Antibody Fv substitutions against a Clostridiaceae UPF0342 protein

A lysine stood out on the helical binding site of UPF0342 protein SAMN02745134_01319, from Clostridiaceae, at a point where both chains of an antibody Fv met the target.

Target sequence: MDNVYDKAHELAKVLKSYPEVSEYREASEKIKNNADAQKIIEDFRKIQFEAYNEQMEKKQLSEDTKKKFENISNIISMNQDVAQFLTAEQKFSIIWQDIIKILTDSIGLDLNFGMK

Starting Fv: VH: QITLKESGPTLVKPTQTLTLTCTVSGFLSINDLDHWIRQPPGKALEWLGVIQDDIMERYNAAFMSRLTITKDNSKNQVVLTMNNMDPVDTATYYCARSLWLLSPLLYWGQGTLVTVSS VL: DIQMTQSPSSLSASVGDRVTITCKASQDISNKLAWYQQKPGKAPKLLIYDASSRETGVPDRFSGSGYGTDFTFTISSLQPEDIATYFCQQTNSYPYTFGQGTKLEIK

Folding the sequences together gives this model.
Amino acid sequence: MDNVYDKAHELAKVLKSYPEVSEYREASEKIKNNADAQKIIEDFRKIQFEAYNEQMEKKQLSEDTKKKFENISNIISMNQDVAQFLTAEQKFSIIWQDIIKILTDSIGLDLNFGMK
Amino acid sequence: QITLKESGPTLVKPTQTLTLTCTVSGFLSINDLDHWIRQPPGKALEWLGVIQDDIMERYNAAFMSRLTITKDNSKNQVVLTMNNMDPVDTATYYCARSLWLLSPLLYWGQGTLVTVSS
Amino acid sequence: DIQMTQSPSSLSASVGDRVTITCKASQDISNKLAWYQQKPGKAPKLLIYDASSRETGVPDRFSGSGYGTDFTFTISSLQPEDIATYFCQQTNSYPYTFGQGTKLEIK
Repeated sequence: MDNVYDKAHELAKVLKSYPEVSEYREASEKIKNNADAQKIIEDFRKIQFEAYNEQMEKKQLSEDTKKKFENISNIISMNQDVAQFLTAEQKFSIIWQDIIKILTDSIGLDLNFGMK
Repeated sequence: QITLKESGPTLVKPTQTLTLTCTVSGFLSINDLDHWIRQPPGKALEWLGVIQDDIMERYNAAFMSRLTITKDNSKNQVVLTMNNMDPVDTATYYCARSLWLLSPLLYWGQGTLVTVSS
Repeated sequence: DIQMTQSPSSLSASVGDRVTITCKASQDISNKLAWYQQKPGKAPKLLIYDASSRETGVPDRFSGSGYGTDFTFTISSLQPEDIATYFCQQTNSYPYTFGQGTKLEIK
């Protein structure tokens, strides 16, 4: 019978060198010492959190939140390092969610209980 | 993995309204921008417009009077509606996705042929 | 609207050849240019963005250069799987505009 931890290490080894993971790591290093980029990213995440809460509570975005999205999107589009970082993060998130879906579909458990 | 697939292929008569649906599967974000692009036979691609959730939409001025793009997040669908079709509108129509304003078209559908003829 | 003029319209080359395709914008677009590959019956694929940045998973033989109005796309050593139509696209402003495409064939 296979050891589950051996298989997890095998997956981690593949992921370590995966192109999307490597690019996310590289993009993270580029902004690590850039305070202006970090501030833009922080502001974006706050706006994302506001939007998530509004969709959960009210099922739609307020006009104020839409305006915040427009403004931060324009700022992101003008900062290539921030745009590249957020793009790399989203590409990684796609892979991660695909992996989680493979696992959750296979084992038949609702691992998101209470978090939705 | 993100996939986009256009409905069709479609045969439309002149003056009729074209409706195309792009079904998106995979990871979705409120930041996603969905575009419609077409390519008439033997000609360059033409950008028709873009929509970002319920935040914003933009249209190519050349088509703006007869073009609407809508998005239904519950079905992961982006819908193109184009009124008053003409034989010159015969083309392959693509949906595509970008991740930020004025960024490249990162994910593309396979395209669908729309023929406008009597 | 920004016009994109691409040349040549078709190109025939041998495996191992260096291939060069050019794209010219009707006005300054800084580095806001993308290159796409499209094989017959397949979806377009982004290869190069911001004139010279290679997209994830794109082989090193594909490269781009340019700034302002004049841009170049290069395949350093043509492989059989590179047979496709290639087109440029500006991302400087809406509406997005595209070159007419270059059909690349093997001799």

That lysine, target K91, formed a salt bridge with light-chain E55, hydrogen-bonded to light-chain T56 and lay against heavy-chain L106. Other heavy-chain residues covered target F44, F69, I76 and I94. All structures and outcomes here came from computation, and no affinity was measured. Numbering is sequential along each chain. Each mutant was made from and compared with the reference, the best design up to that point.

1. Under heavy-chain F27Y and L106Y with light-chain S53L, predicted affinity hardly moved. In CDR-H1, Y27 lay against target Q90, S93, I94 and Q97, just as phenylalanine had. In CDR-H3, Y106 kept target K91 and added T87, while L53 in CDR-L2 only grazed target Q80 and Q84. Hydrogen bonds also appeared from heavy-chain D53 to target Q55 and from light-chain D50 to target Q80. The extra contacts brought no evident benefit, and the starting Fv remained the reference.

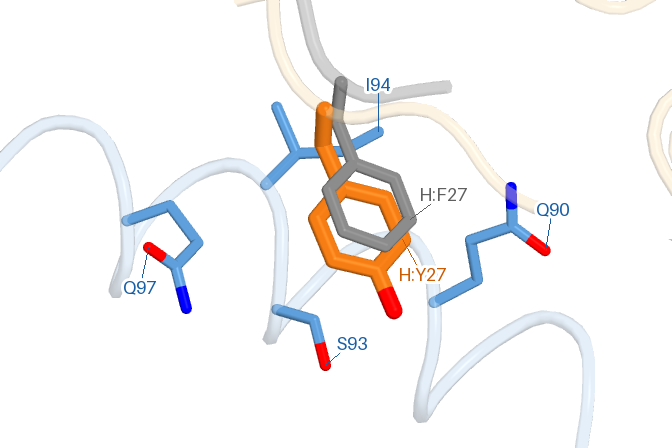
Heavy-chain F27Y beside target Q90, S93, I94 and Q97, with the old side chain gray, the new one orange and target residues blue. Dashes in these pictures mark polar contacts in a single prediction; the text follows the consensus of the predictions, so the two can differ.

2. Given light-chain E55F, the Fv was expected to bind far worse. This CDR-L2 glutamate had paired with the positive charge of target K91, which a phenyl ring could not do by salt bridging. The mutant could not be placed reliably on the target, so the lost charge pair was an inferred cause.

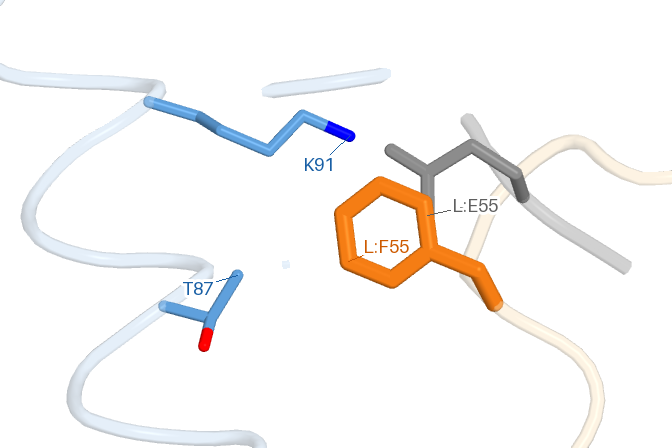
Light-chain E55F with target T87 and K91.

3. Light-chain E55G sharply lowered predicted binding. Glycine removed the carboxylate facing target K91, and no dependable complex emerged. Because it added no bulk, crowding alone seemed unlikely to explain both losses at this position, although glycine might also have loosened the loop.

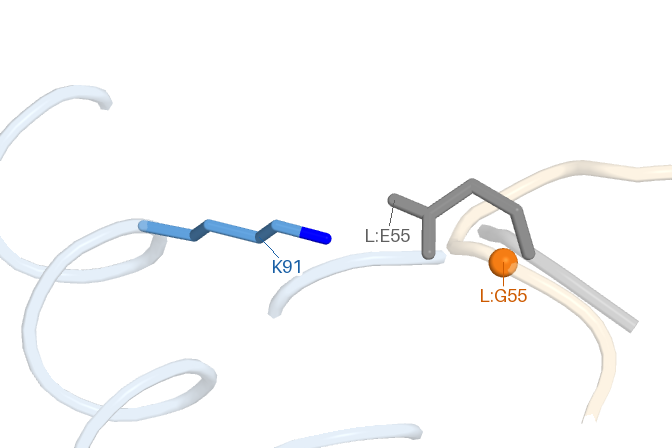
Light-chain E55G with target K91.

4. As a variant of the reference, heavy-chain L101S was modelled as an about equally effective binder. The CDR-H3 leucine had rested on target S73 and N74, whereas serine merely brushed S77. A hydrophobic side chain on that polar patch had apparently contributed little. The substitution was not kept.

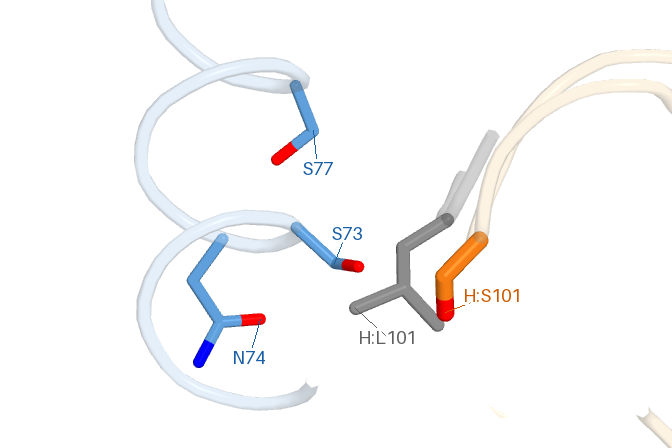
Heavy-chain L101S near target S73, N74 and S77.

5. The Fv bearing light-chain E55A was predicted to engage the target far less tightly than the reference. Alanine could not form the salt bridge to target K91, and the binding geometry was left uncertain. With neither a ring's bulk nor glycine's flexibility, it pointed more directly to the missing carboxylate as the cause.

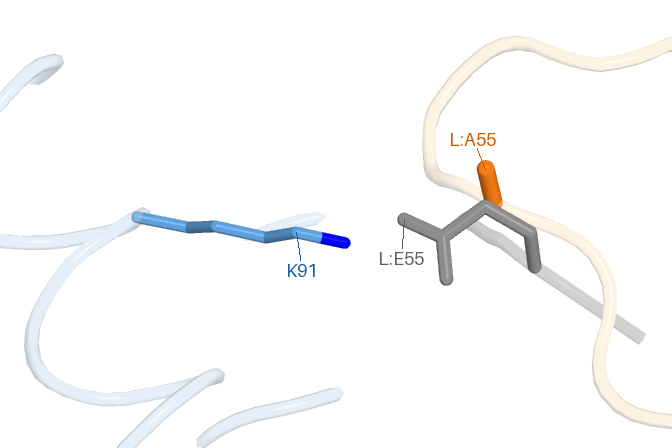
Light-chain E55A with target K91.

6. Under heavy-chain I30V, D54E and W100T, computed affinity moved downward. In the reference, I30 in CDR-H1 touched target L61 and F69, and D54 in CDR-H2 held target K66 through a salt bridge and a backbone hydrogen bond. W100 in CDR-H3 lay against target F44, I76 and L86 and hydrogen-bonded to T87. The substitutions shrank two packing residues and lengthened the acid, but without a trustworthy structure or separate mutants, none could be singled out.

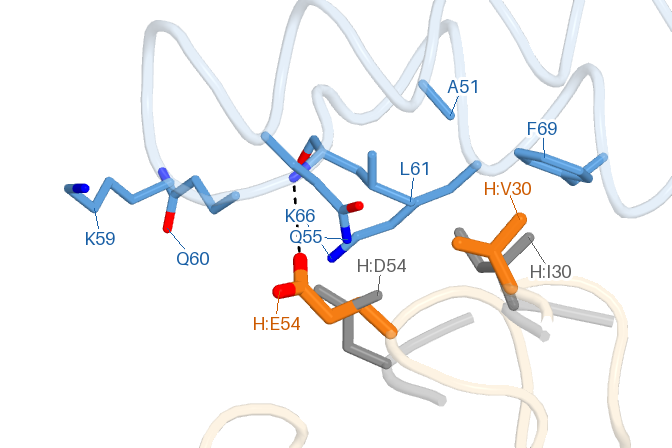
Heavy-chain D54E and I30V with target residues including L61, K66 and F69.

7. With light-chain E55W, the Fv was expected to bind much worse, and its position on the target was unresolved. Side chains from the smallest to the largest had now failed to replace glutamate, consistent with a need for negative charge opposite target K91.

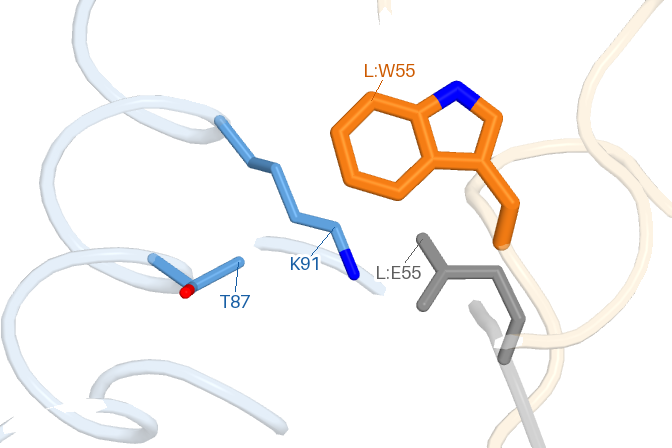
Light-chain E55W with target T87 and K91.

8. Heavy-chain W100K greatly lowered predicted binding. It exchanged the indole that had covered target F44, I76 and L86 for a flexible, charged side chain. No reliable model showed where the lysine went, but holding an unpaired charge near those hydrophobic residues was a plausible cost.

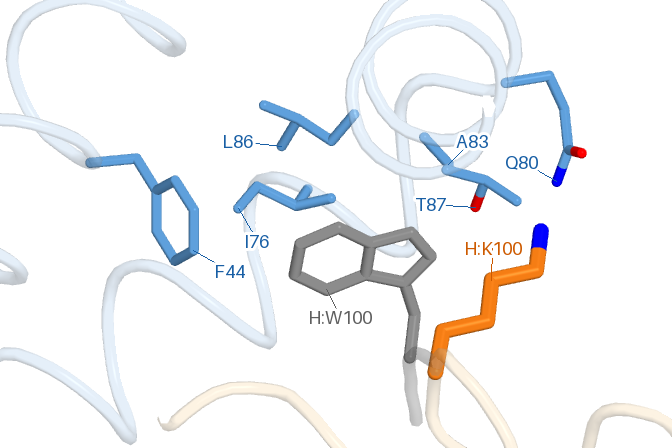
Heavy-chain W100K among target F44, I76, Q80, A83, L86 and T87.

9. The mutant combining heavy-chain D54W and I55M with light-chain T56R was computed to be a far weaker binder. In CDR-H2, D54 had paired with target K66, and I55 had leaned on F69. Light-chain T56 had sat against target P19, E20 and E23, hydrogen-bonding to E23 and K91. Losing the acid or bringing arginine near K91 could each have hurt, but the substitutions came together and their new contacts could not be established.

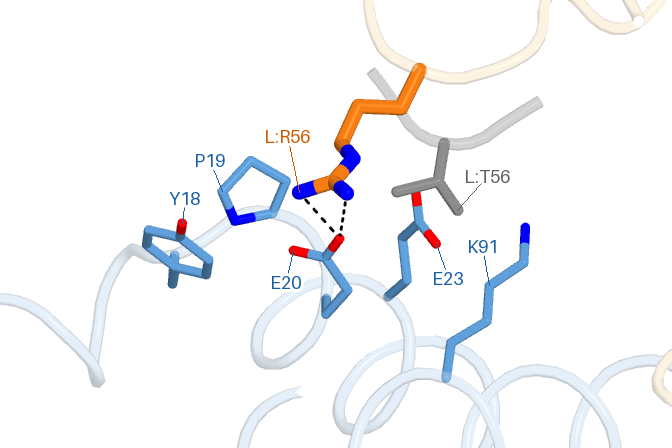
Light-chain T56R near target Y18, P19, E20, E23 and K91.

10. The Fv bearing heavy-chain W100N was predicted to engage the target more tightly than the reference. Asparagine gave up the packing against target F44, I76 and L86, kept the hydrogen bond to T87 and added one to the backbone of A83. Light-chain Y49 also came to rest on target Q84, and light-chain D50 hydrogen-bonded to it. A compact, neutral amide probably suited these polar groups better than a long, charged lysine, and may have let the light chain settle closer than tryptophan had. This mutant became the reference.

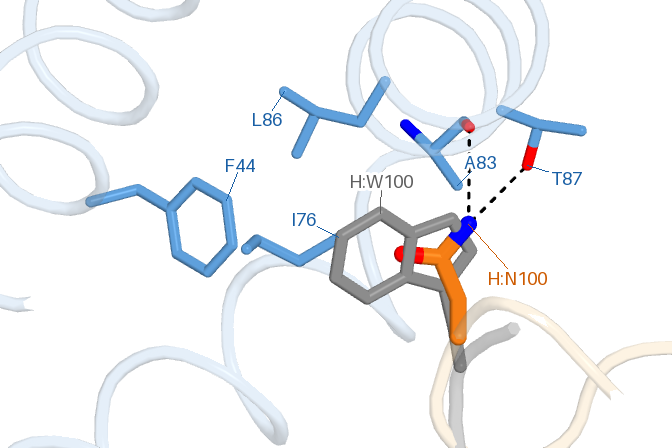
Heavy-chain W100N among target F44, I76, A83, L86 and T87.

11. Under heavy-chain L99F, predicted affinity moved upward. This CDR-H3 residue kept its contact with target Q90 and now reached I94, so the ring plausibly helped by covering more hydrophobic surface. There were apparent costs: heavy-chain F27 and D32 lost their contacts with target Q90, heavy-chain L106 left K91, and light-chain E55 came near the similarly charged target E23. The substitution was carried forward with W100N.

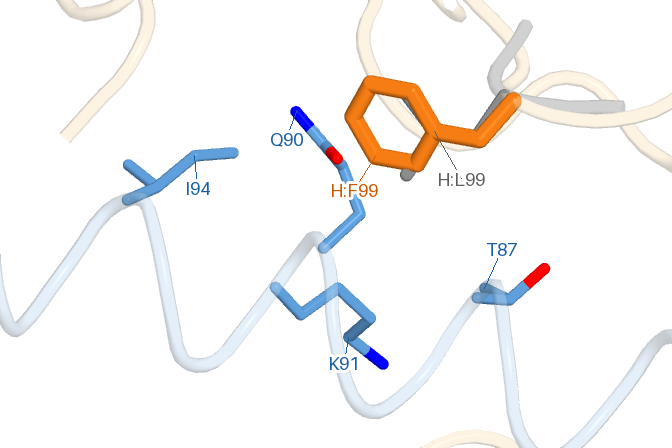
Heavy-chain L99F beside target T87, Q90, K91 and I94.

12. Given heavy-chain L28S with light-chain S30N and K32Q, the Fv was expected to bind better. Neither position 28 in CDR-H1 nor position 30 in CDR-L1 touched the target consistently, before or after, and Q32 skimmed target S77 and Q80 as lysine had. Elsewhere, heavy-chain F27 gained contact with target S93, and light-chain Y49 replaced light-chain D50 in hydrogen-bonding to target Q84. These contacts did not clearly explain the gain, which may have come indirectly through loop shape. All three substitutions entered the reference.

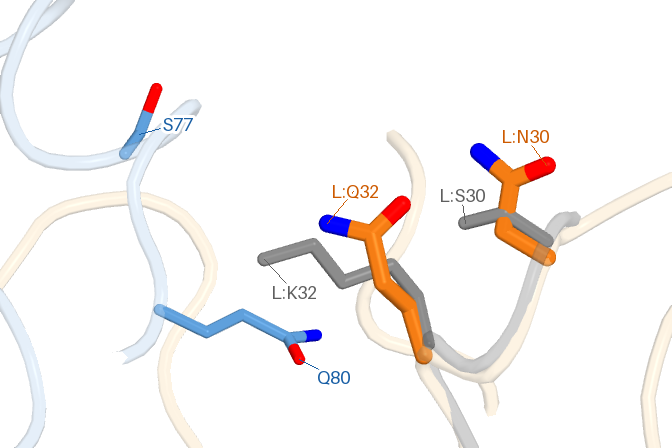
Light-chain K32Q and S30N with target S77 and Q80.

13. Heavy-chain Y107F with light-chain N31G and Y49I lowered predicted binding severely. Y107 in CDR-H3 had lain against target I94, while N31 in CDR-L1 and the framework residue Y49 had hydrogen-bonded to target Q80 and Q84, respectively. Phenylalanine retained a ring, but glycine and isoleucine had no polar side chains, which made the light-chain pair the likelier cause. The mutant gave no dependable structure, and no substitution was tested alone.

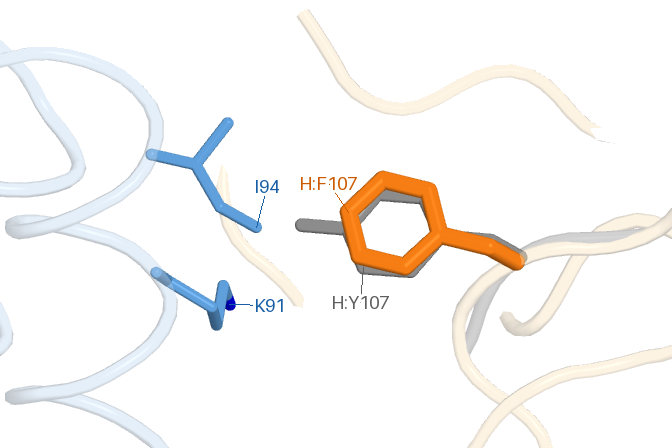
Heavy-chain Y107F, laid onto the reference's pose, with target K91 and I94.

14. As a variant of the reference, heavy-chain F99K and N100L with light-chain E55F was modelled as a far weaker binder. Its placement was uncertain, but it had lost the ring against target Q90 and I94, the amide bonded to A83 and T87, and the acid paired with K91. E55F alone had been very damaging in the starting Fv, so the result said little about either heavy-chain substitution.

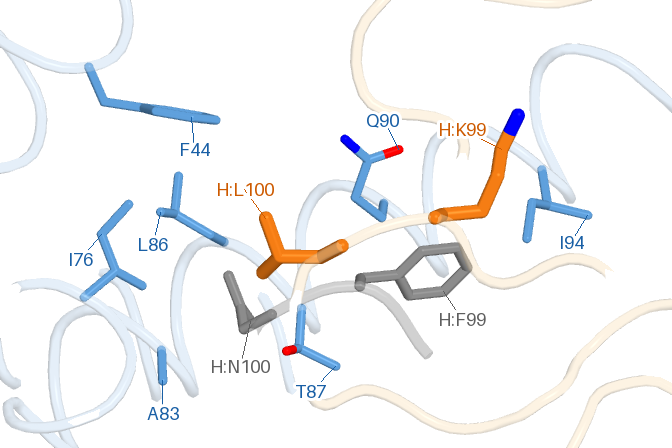
Heavy-chain N100L and F99K with target residues including A83, T87, Q90 and I94.

15. The Fv bearing light-chain T56M was predicted to engage the target about as tightly as the reference. Threonine had touched target P19 and hydrogen-bonded to E23 and K91, whereas methionine lay along P19, E20 and E23 without those bonds. Broader packing may have offset the loss of the hydroxyl. The reference kept threonine.

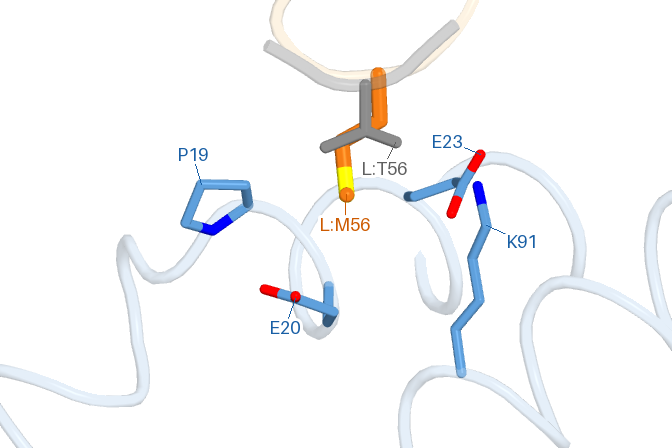
Light-chain T56M near target P19, E20, E23 and K91.

The best design overall was mutant 12, which carried heavy-chain L28S, L99F and W100N with light-chain S30N and K32Q. Its interface was modelled with confidence, and its predicted binding was far better than that of the starting Fv.

Final Fv: VH: QITLKESGPTLVKPTQTLTLTCTVSGFSSINDLDHWIRQPPGKALEWLGVIQDDIMERYNAAFMSRLTITKDNSKNQVVLTMNNMDPVDTATYYCARSFNLLSPLLYWGQGTLVTVSS VL: DIQMTQSPSSLSASVGDRVTITCKASQDINNQLAWYQQKPGKAPKLLIYDASSRETGVPDRFSGSGYGTDFTFTISSLQPEDIATYFCQQTNSYPYTFGQGTKLEIK

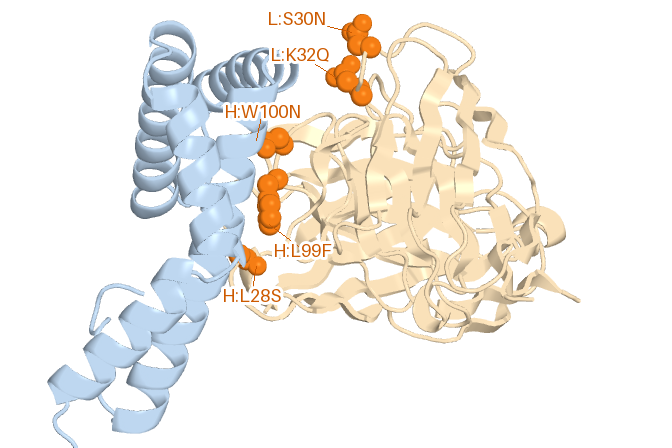
The final complex, with the target pale blue, the Fv pale orange and the side chains that differ from the start as orange spheres.

The predictions most consistently favored glutamate at light-chain 55, opposite target K91. In CDR-H3, they favored an aromatic ring at heavy-chain 99, against target Q90 and I94, and a small neutral amide at heavy-chain 100, bonded to target A83 and T87. Heavy-chain I2, F27 and Y107 completed the hydrophobic cover of target I94, heavy-chain I30 and I55 met target F69, and polar light-chain N31, Y49 and D50 engaged target Q80 and Q84, although none of these was tested singly. Heavy-chain 101 tolerated serine, and light-chain 56 tolerated methionine. The peripheral substitutions of mutant 12 were favored as a set. The predictions argued against uncharged residues at light-chain 55, against lysine at heavy-chain 100 and, less certainly, against removing the polar side chains facing target K66, Q80 and Q84.